# Antibody variants against a Bacteroidaceae DUF4099 domain-containing protein

The target is a DUF4099 domain-containing protein from Bacteroidaceae: MEQKNEHAFKEEQIDWNALAKAGIGREQLEQDGNLALLLQGRKTGIISLRLKTPVIDLATDATLRIVETPEGRPVVEINGIHSEEKQHN

The starting antibody Fv, with its heavy chain (HC) and light chain (LC) each numbered sequentially, is: VH: QVQLVQSGAEVKKPGASVKVSCKASGYTFTSYVMHWVRQAPGQGLEWMGRILPDSGKTKYAPRLQDRVTMTRDTSTSTVYMELSSLRSEDTAVYYCARLRNGPDSYWGQGTTVTVSS VL: DVVMTQSPLSLPVTLGQPASISCKSSQSLLIPPGKNYLNWFQQRPGQSPRRLIYEASNRDSGVPDRFSGSGSGTDFTLKISRVEAEDVGVYYCMQNLKSPVTFGQGTRLEIK

Computed backbone of the complex, before any changes:
């Protein structure tokens, strides 16, 4: 597979602490090929995650993608498979 | 204390350009993104774009990106928004705003731009 | 673009009573570890907008605790526990996860 964008995002721009709290580790993403997709700005395959905060307790299957916010920060968006058939057109 | 003070009202003819200024004080100018938002009479809020004052990098709303230019002057802590090829639909109040994901947000007082023949 | 849909668009409320405004986004605003990039603004007549809520549920500095935000993903709610005369104005939700930043159409709150 040819890389489309070598410098879309850098690994250091990922908030690994936030992902770890959702049950997602760097090694997991590297081994299954999803880290490469993330760094290219592409959607991952389906990943199981758990989101637990004082106001949210959610276990879901989702795809991830790094997006740049309007403020210029890269963040990892979560797209739920069960509620959205077409996450990106 | 943080203040965002904008330039005064403008009246323009269709096809002209307008440049609105927003002078920031009371904080480290280069540490926070500056947004521009406009509001046509009786209408809602429309995001126009933002500028990162440290680098000067911009991102614009696709509807406006061919006509809008945002710049800044770090020596005067001032951002500028210029809108060219003005139309009557561009009649609005134009706001600068310091917004972030974190406490404390600030808006300028607004600049009325009227486009009429 | 992420479309933000508010309801109701007009909200007459009796002083001292609660008010509730819904905002729905066409795409999820959720990021790890469970934050939502959803904001609420108030615009009083003749004034600049003022942010009330950021990240769906955090009150901005100086915002009274009668204002609260809730929701996640695509469905969000702003609540005012006891409406006061000074709460008259237009309320907007806004997403700042994706460019362009987009606002709801606004909800006009009036005292009846």

All structures and effects on binding described here are computed predictions, presumably reasonable but never measured.

## The light-chain loops and the target's strands

The first candidate changes LC Leu97 to His and LC Lys98 to Asn, and is a poorer predicted binder than the start. In CDR-L3, Leu97 only grazes the target, while Lys98 forms a salt bridge with target Glu77 despite the nearby positive charge of target Arg65. The variant cannot be placed reliably, so losing that bridge is only a plausible explanation. The start remains the working design.

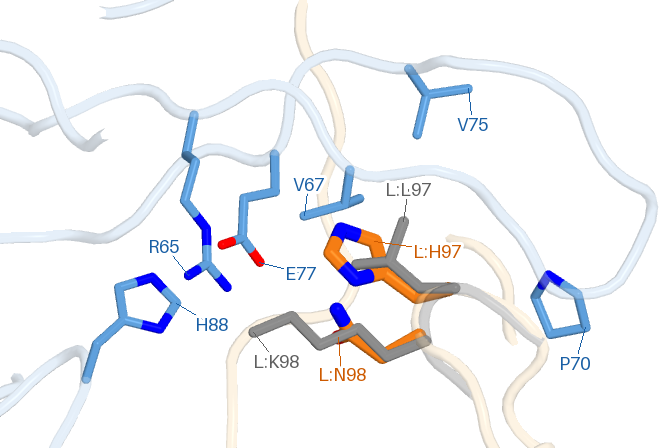
LC Leu97 to His and LC Lys98 to Asn are overlaid on the earlier pose, with old side chains gray, new ones orange, and target residues including Arg65, Val67 and Glu77 blue. Throughout, dashed lines are the polar contacts of just the one model drawn; the discussion ignores those that don't recur across predictions.

Changing LC Leu30 to Gln and LC Ser99 to Asp is expected to reduce affinity. Leu30, in CDR-L1, rests against target Leu51 and Ile78 and shares a backbone hydrogen bond with the latter, whereas Ser99 just reaches target Pro70. No dependable pose emerges, but a polar amide may suit those hydrophobic neighbours poorly.

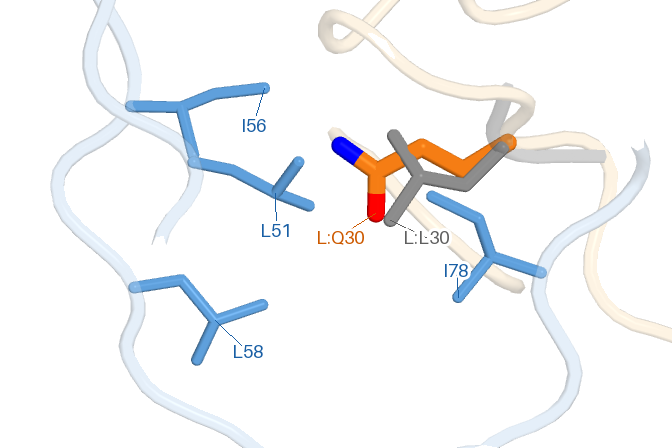
LC Leu30 to Gln is overlaid on the earlier pose near target Leu51, Ile56, Leu58 and Ile78.

LC Ser28 to Leu with LC Ile31 to Val gives a better predicted binder. Where serine only brushes target Ile78, leucine lies against target Asn79 and Ile81. Val31 keeps isoleucine's contacts with target Val75 and Val76, although LC Tyr37 loosens from target Thr69. Wider coverage of the strand probably helps, but neither edit is tested alone. Both enter the working design.

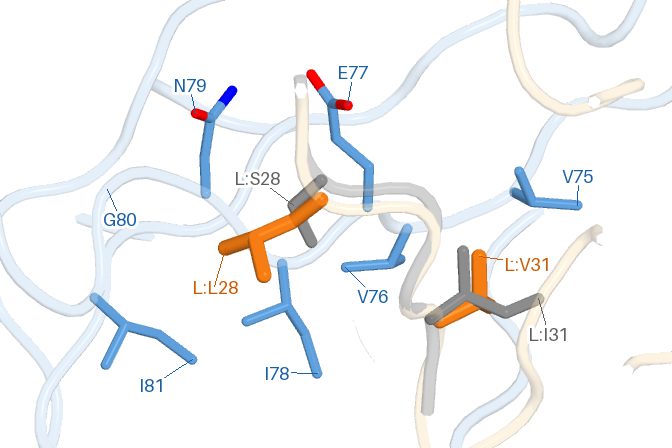
LC Ser28 to Leu and LC Ile31 to Val appear beside target residues Val75 through Ile81.

On its own, LC Leu30 to Phe is predicted to be strongly deleterious. Leucine's fit against target Leu51 and Ile78 gives way to an uncertain pose. Since phenylalanine is also hydrophobic, this site seems to select for shape as well: a rigid ring may not fit where the two backbones meet.

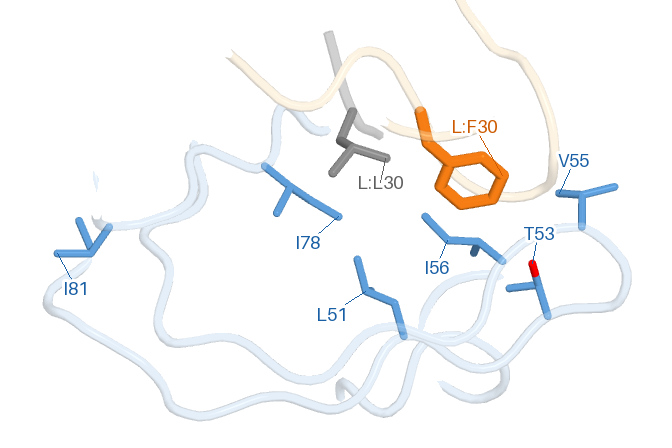
LC Leu30 to Phe is shown with target Leu51, Thr53, Ile56 and Ile78.

The next candidate combines HC Val33 to Lys with LC Val31 to Phe and is a much poorer predicted binder. The HC valine contacts target Glu71, and the LC valine sits against target Val75 and Val76. Lysine might seem a natural partner for glutamate, but no reliable structure supports that pairing. Either larger side chain could crowd its site.

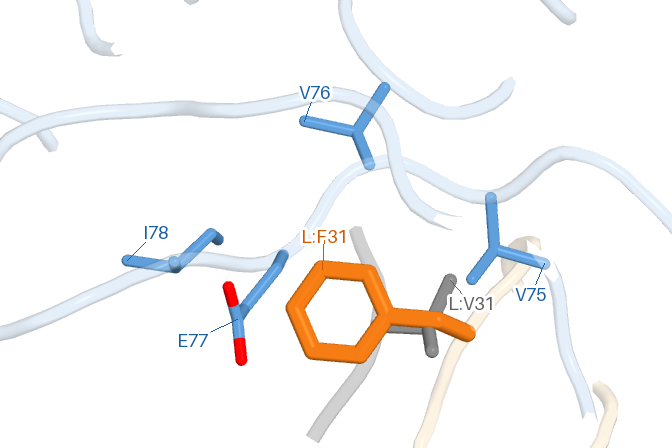
LC Val31 to Phe is drawn beside target Val75, Val76, Glu77 and Ile78.

LC Val31 to Tyr plus LC Lys98 to Tyr is expected to reduce affinity sharply. This again puts a ring where valine meets target Val75 and Val76, and it removes the charge that pairs with target Glu77. The new contacts are uncertain, so crowding, the missing salt bridge or both may be responsible.

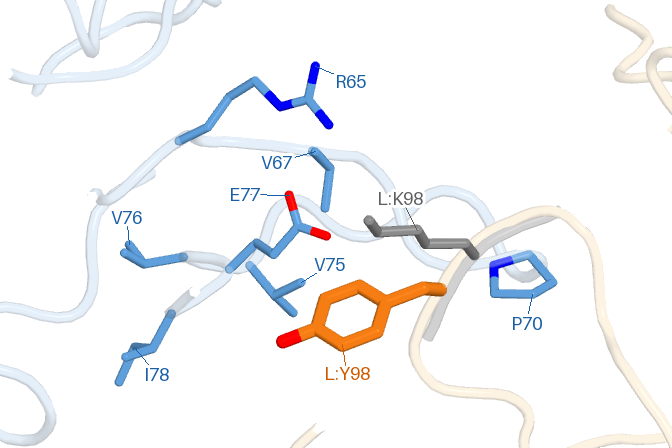
LC Lys98 to Tyr appears with target Arg65, Val67, Val75 and Glu77.

A single edit, LC Gly34 to Tyr, makes a far poorer predicted binder. Glycine hardly contacts target Thr53 and Ile56, and the variant has no trustworthy pose, so contacts explain little. CDR-L1 may need glycine's small size or its access to unusual backbone angles.

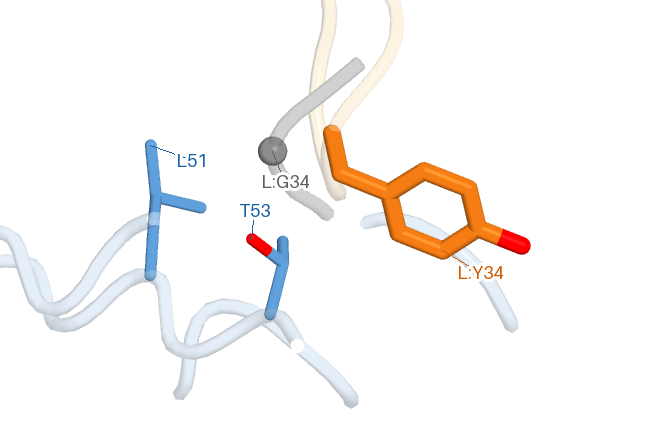
LC Gly34 to Tyr is shown near target Leu51 and Thr53.

## The heavy chain and the target's Pro70 loop

Together, HC Arg50 to Glu and LC Tyr37 to Leu are predicted to be highly deleterious. Arg50, in CDR-H2, leans on target Pro70 and hydrogen-bonds to its backbone, while Tyr37 skims target Thr69 and Val75. The variant's placement is unclear. Glutamate's charged side chain cannot donate that hydrogen bond and may be repelled by target Glu68 and Glu71, though the LC edit could also contribute.

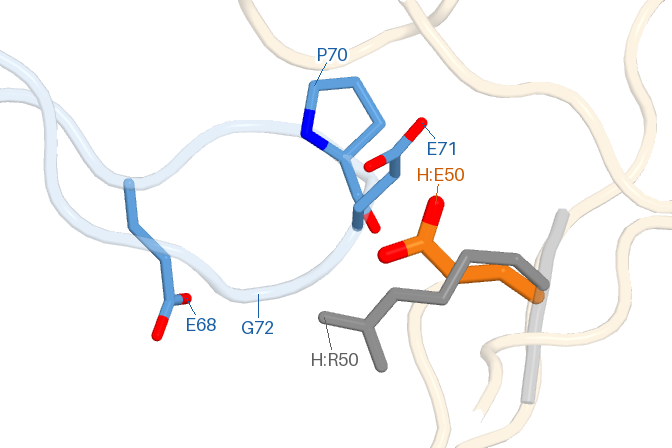
HC Arg50 to Glu is overlaid on the earlier pose beside target Glu68, Pro70 and Glu71.

## CDR-L1 and the target's helix

LC Leu30 to Tyr with LC Pro33 to Met is expected to reduce affinity greatly. In the working design, Leu30 meets target Leu51 and Ile78, and Pro33 rests on target Ala18 and Lys21. No convincing complex is predicted. Given the result with phenylalanine, the ring at LC position 30 could be enough to account for this.

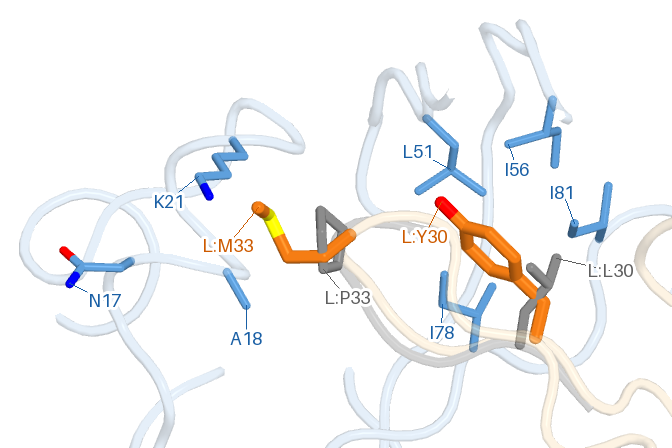
LC Leu30 to Tyr and LC Pro33 to Met are overlaid on the earlier pose with target Ala18, Lys21, Leu51 and Ile78.

Pairing HC Phe29 to Ser with LC Pro33 to Leu yields a much poorer predicted binder. Phe29 has no consistent target contact, but this residue commonly supports CDR-H1 from within. With the pose unresolved, a loosened HC loop cannot be distinguished from disturbed LC packing at target Ala18 and Lys21.

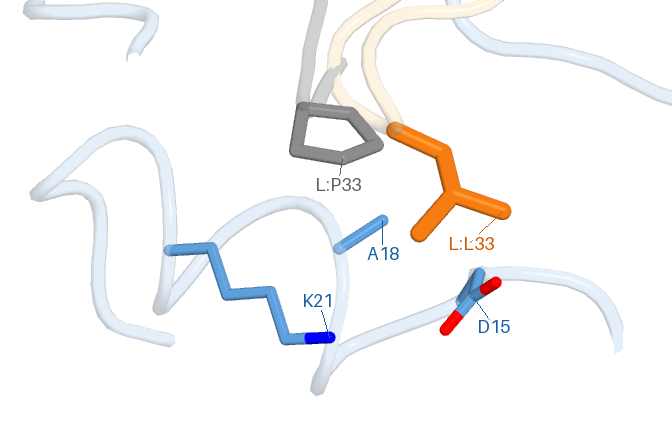
LC Pro33 to Leu is drawn with target Asp15, Ala18 and Lys21.

Changing LC Leu28 to Ser and LC Pro33 to Asn is predicted to be strongly deleterious. Polar side chains replace both the leucine against target Asn79 and Ile81 and the proline against target Ala18 and Lys21. The antibody finds no clear placement, perhaps because two patches of packing weaken at once.

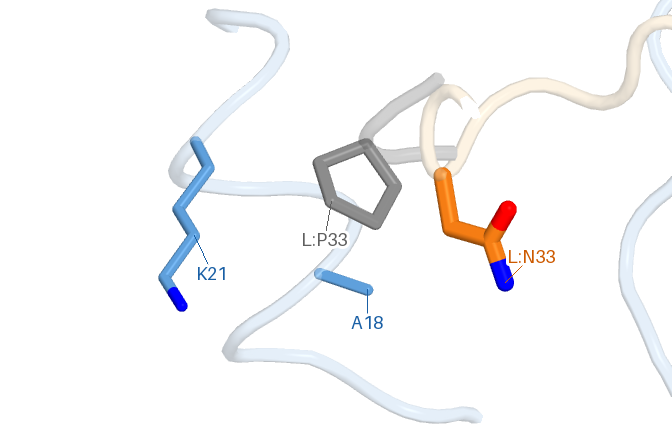
LC Pro33 to Asn is overlaid on the earlier pose next to target Ala18 and Lys21.

LC Pro32 to Ile, made alone, is expected to enhance affinity greatly. Proline already contacts target Ala18 and Leu19 in the helix and Val76 and Ile78 in the strand. Isoleucine keeps these, reaches target Ala22 and Leu64, and adds a backbone-to-backbone hydrogen bond with target Val76. Unlike proline, it has a backbone NH to donate, so the gain plausibly combines strand pairing with fuller hydrophobic packing.

Elsewhere, LC Leu28 gains contact with target Ile78 and Gly80, LC Tyr37 returns to target Thr69, and LC Lys98 is no longer close to target Arg65. Packing is lost between HC Arg50 and target Pro70, and between LC Val31 and target Val76. Ile32 joins the working design.

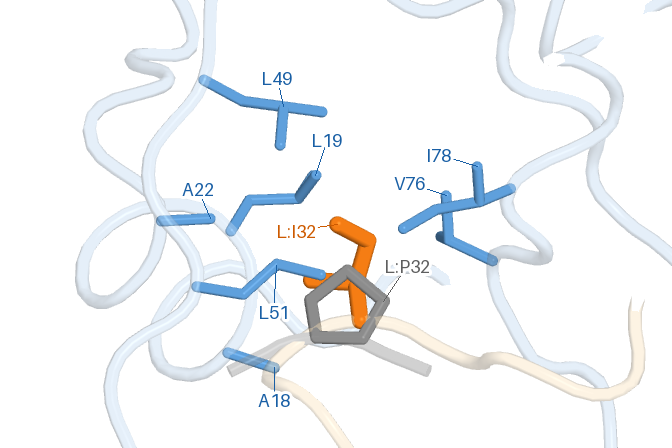
LC Pro32 to Ile appears among target Ala18, Leu19, Ala22, Val76 and Ile78.

## CDR-L1 and CDR-L3 across helix, strands and loop

The candidate carrying LC Pro33 to Leu and LC Tyr37 to Gly is a far poorer predicted binder. Leucine preserves proline's contact with target Ala18, but glycine loses target Thr69 and the pose shifts. HC His35 gives up a hydrogen bond to target Glu71, and LC Leu28 leaves target Ile78 and Gly80. New links, including HC Arg50 to target Glu68 and HC Asn101 to target Glu71, do not compensate. The tyrosine ring may help support the binding loops.

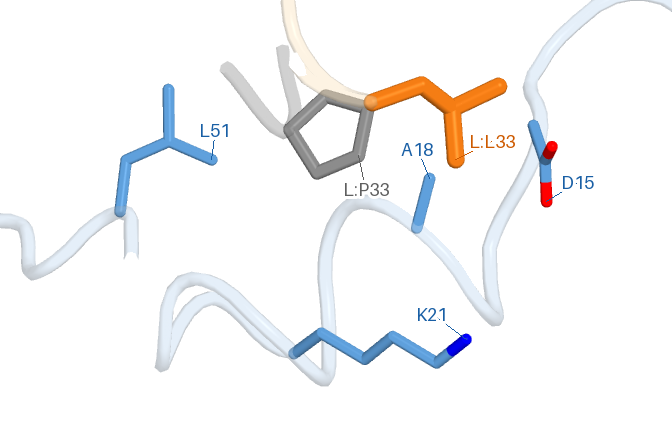
LC Pro33 to Leu is shown alongside target Asp15, Ala18, Lys21 and Leu51.

A large reduction in affinity is expected from LC Gly34 to Glu with LC Leu97 to Gly. Gly34 lightly touches target Leu51, Thr53 and Ile56, and Leu97 now packs against target Val67. The variant has no reliable pose. Removing that packing may hurt, as may adding a side chain at LC position 34, which would agree with the tyrosine result there.

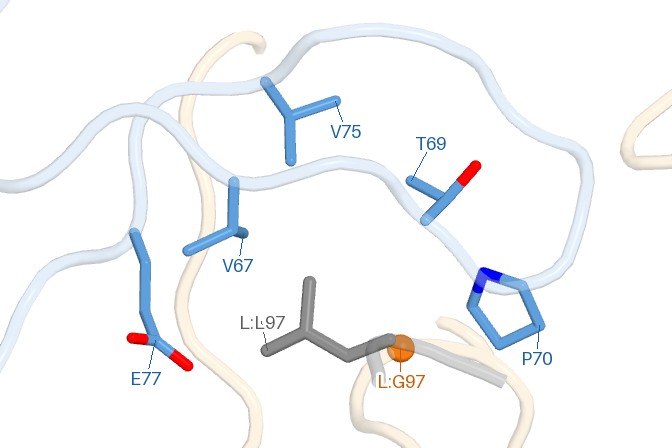
LC Leu97 to Gly is drawn near target Val67, Thr69, Val75 and Glu77.

LC Ile32 to Val is predicted to be roughly neutral. Valine no longer reaches target Ala22 or Leu64, but retains the other packing and the backbone hydrogen bond with target Val76. This suggests that isoleucine's advantage over proline owes more to its backbone than to its reach. The working design keeps Ile32.

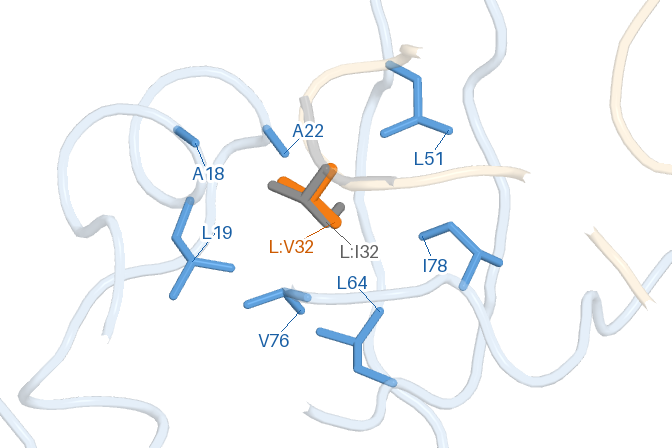
LC Ile32 to Val appears with target Ala18, Leu19, Ala22, Leu64, Val76 and Ile78.

Combining LC Pro33 to Asp with LC Asn96 to Tyr is predicted to be beneficial. Asp33 trades proline's packing on target Ala18 for glancing contact with target Asp15 and Ala18. Asn96 only skirts target Thr69, Pro70 and Glu71, whereas tyrosine packs against Pro70 and Glu71 and hydrogen-bonds to the glutamate. Tyrosine therefore looks the likelier contributor, though the edits are not separated.

HC Arg50 also gains a salt bridge with target Glu68, and HC Asn101 a backbone hydrogen bond to target Glu71. In exchange, HC His35 loses its bond to target Glu71, LC Ile32 its contact with target Leu64, and LC Tyr37 its packing against target Thr69. Both edits are kept.

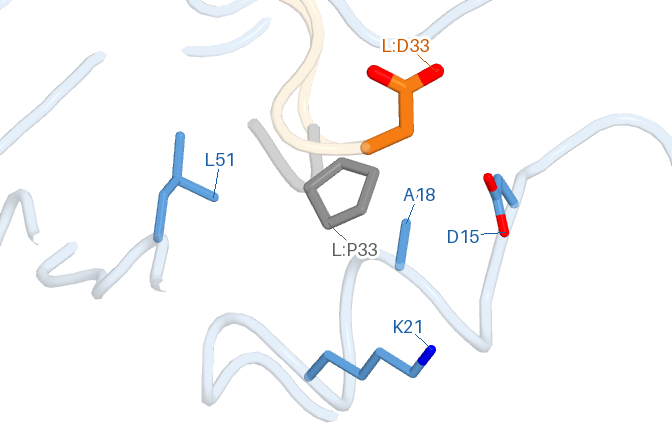
LC Pro33 to Asp is shown with target Asp15, Ala18, Lys21 and Leu51.

## The whole interface

The best design overall carries LC Leu28, Val31, Ile32, Asp33 and Tyr96 with an unchanged HC. It is a far better predicted binder than the start, with a confidently modelled interface.

Its sequence is: VH: QVQLVQSGAEVKKPGASVKVSCKASGYTFTSYVMHWVRQAPGQGLEWMGRILPDSGKTKYAPRLQDRVTMTRDTSTSTVYMELSSLRSEDTAVYYCARLRNGPDSYWGQGTTVTVSS VL: DVVMTQSPLSLPVTLGQPASISCKSSQLLLVIDGKNYLNWFQQRPGQSPRRLIYEASNRDSGVPDRFSGSGSGTDFTLKISRVEAEDVGVYYCMQYLKSPVTFGQGTRLEIK

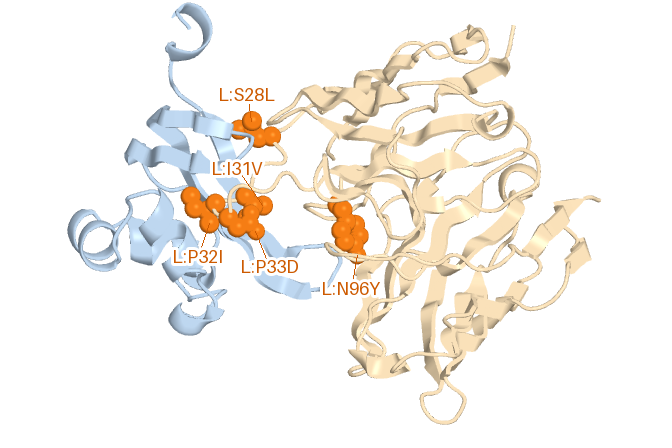
The final complex shows the target in pale blue and the binder in pale orange, with side chains that differ from the start as orange spheres.

The predictions favor an aliphatic CDR-L1 along the target strand from Val75 to Ile81. LC Leu30 and Ile32 pair their backbones with target Ile78 and Val76 while their side chains pack against hydrophobic residues. Valine serves about as well at LC position 32, and proline much less well. LC Leu28 and Val31, favored as a pair, cover more of the strand. LC position 33 need not be proline, although its replacements are never tested alone.

Around the target's Pro70 loop, the predictions favor packing combined with hydrogen-bond donors and positive charge. LC Tyr96, LC Val101 and HC Val33 cover target Pro70 and Glu71, and HC Arg50 and Lys59 pair with target Glu68. Nearby, LC Leu97 meets target Val67, LC Lys98 bridges to target Glu77, and LC Tyr37 hydrogen-bonds to target Arg73.

The clearest things to avoid are a ring at LC position 30, proline at LC 32 and bulk in place of LC Gly34. Paired edits also argue, less directly, against aromatics at LC 31, shrinking LC Tyr37 or Leu97, and removing the positive charge of HC Arg50 or LC Lys98.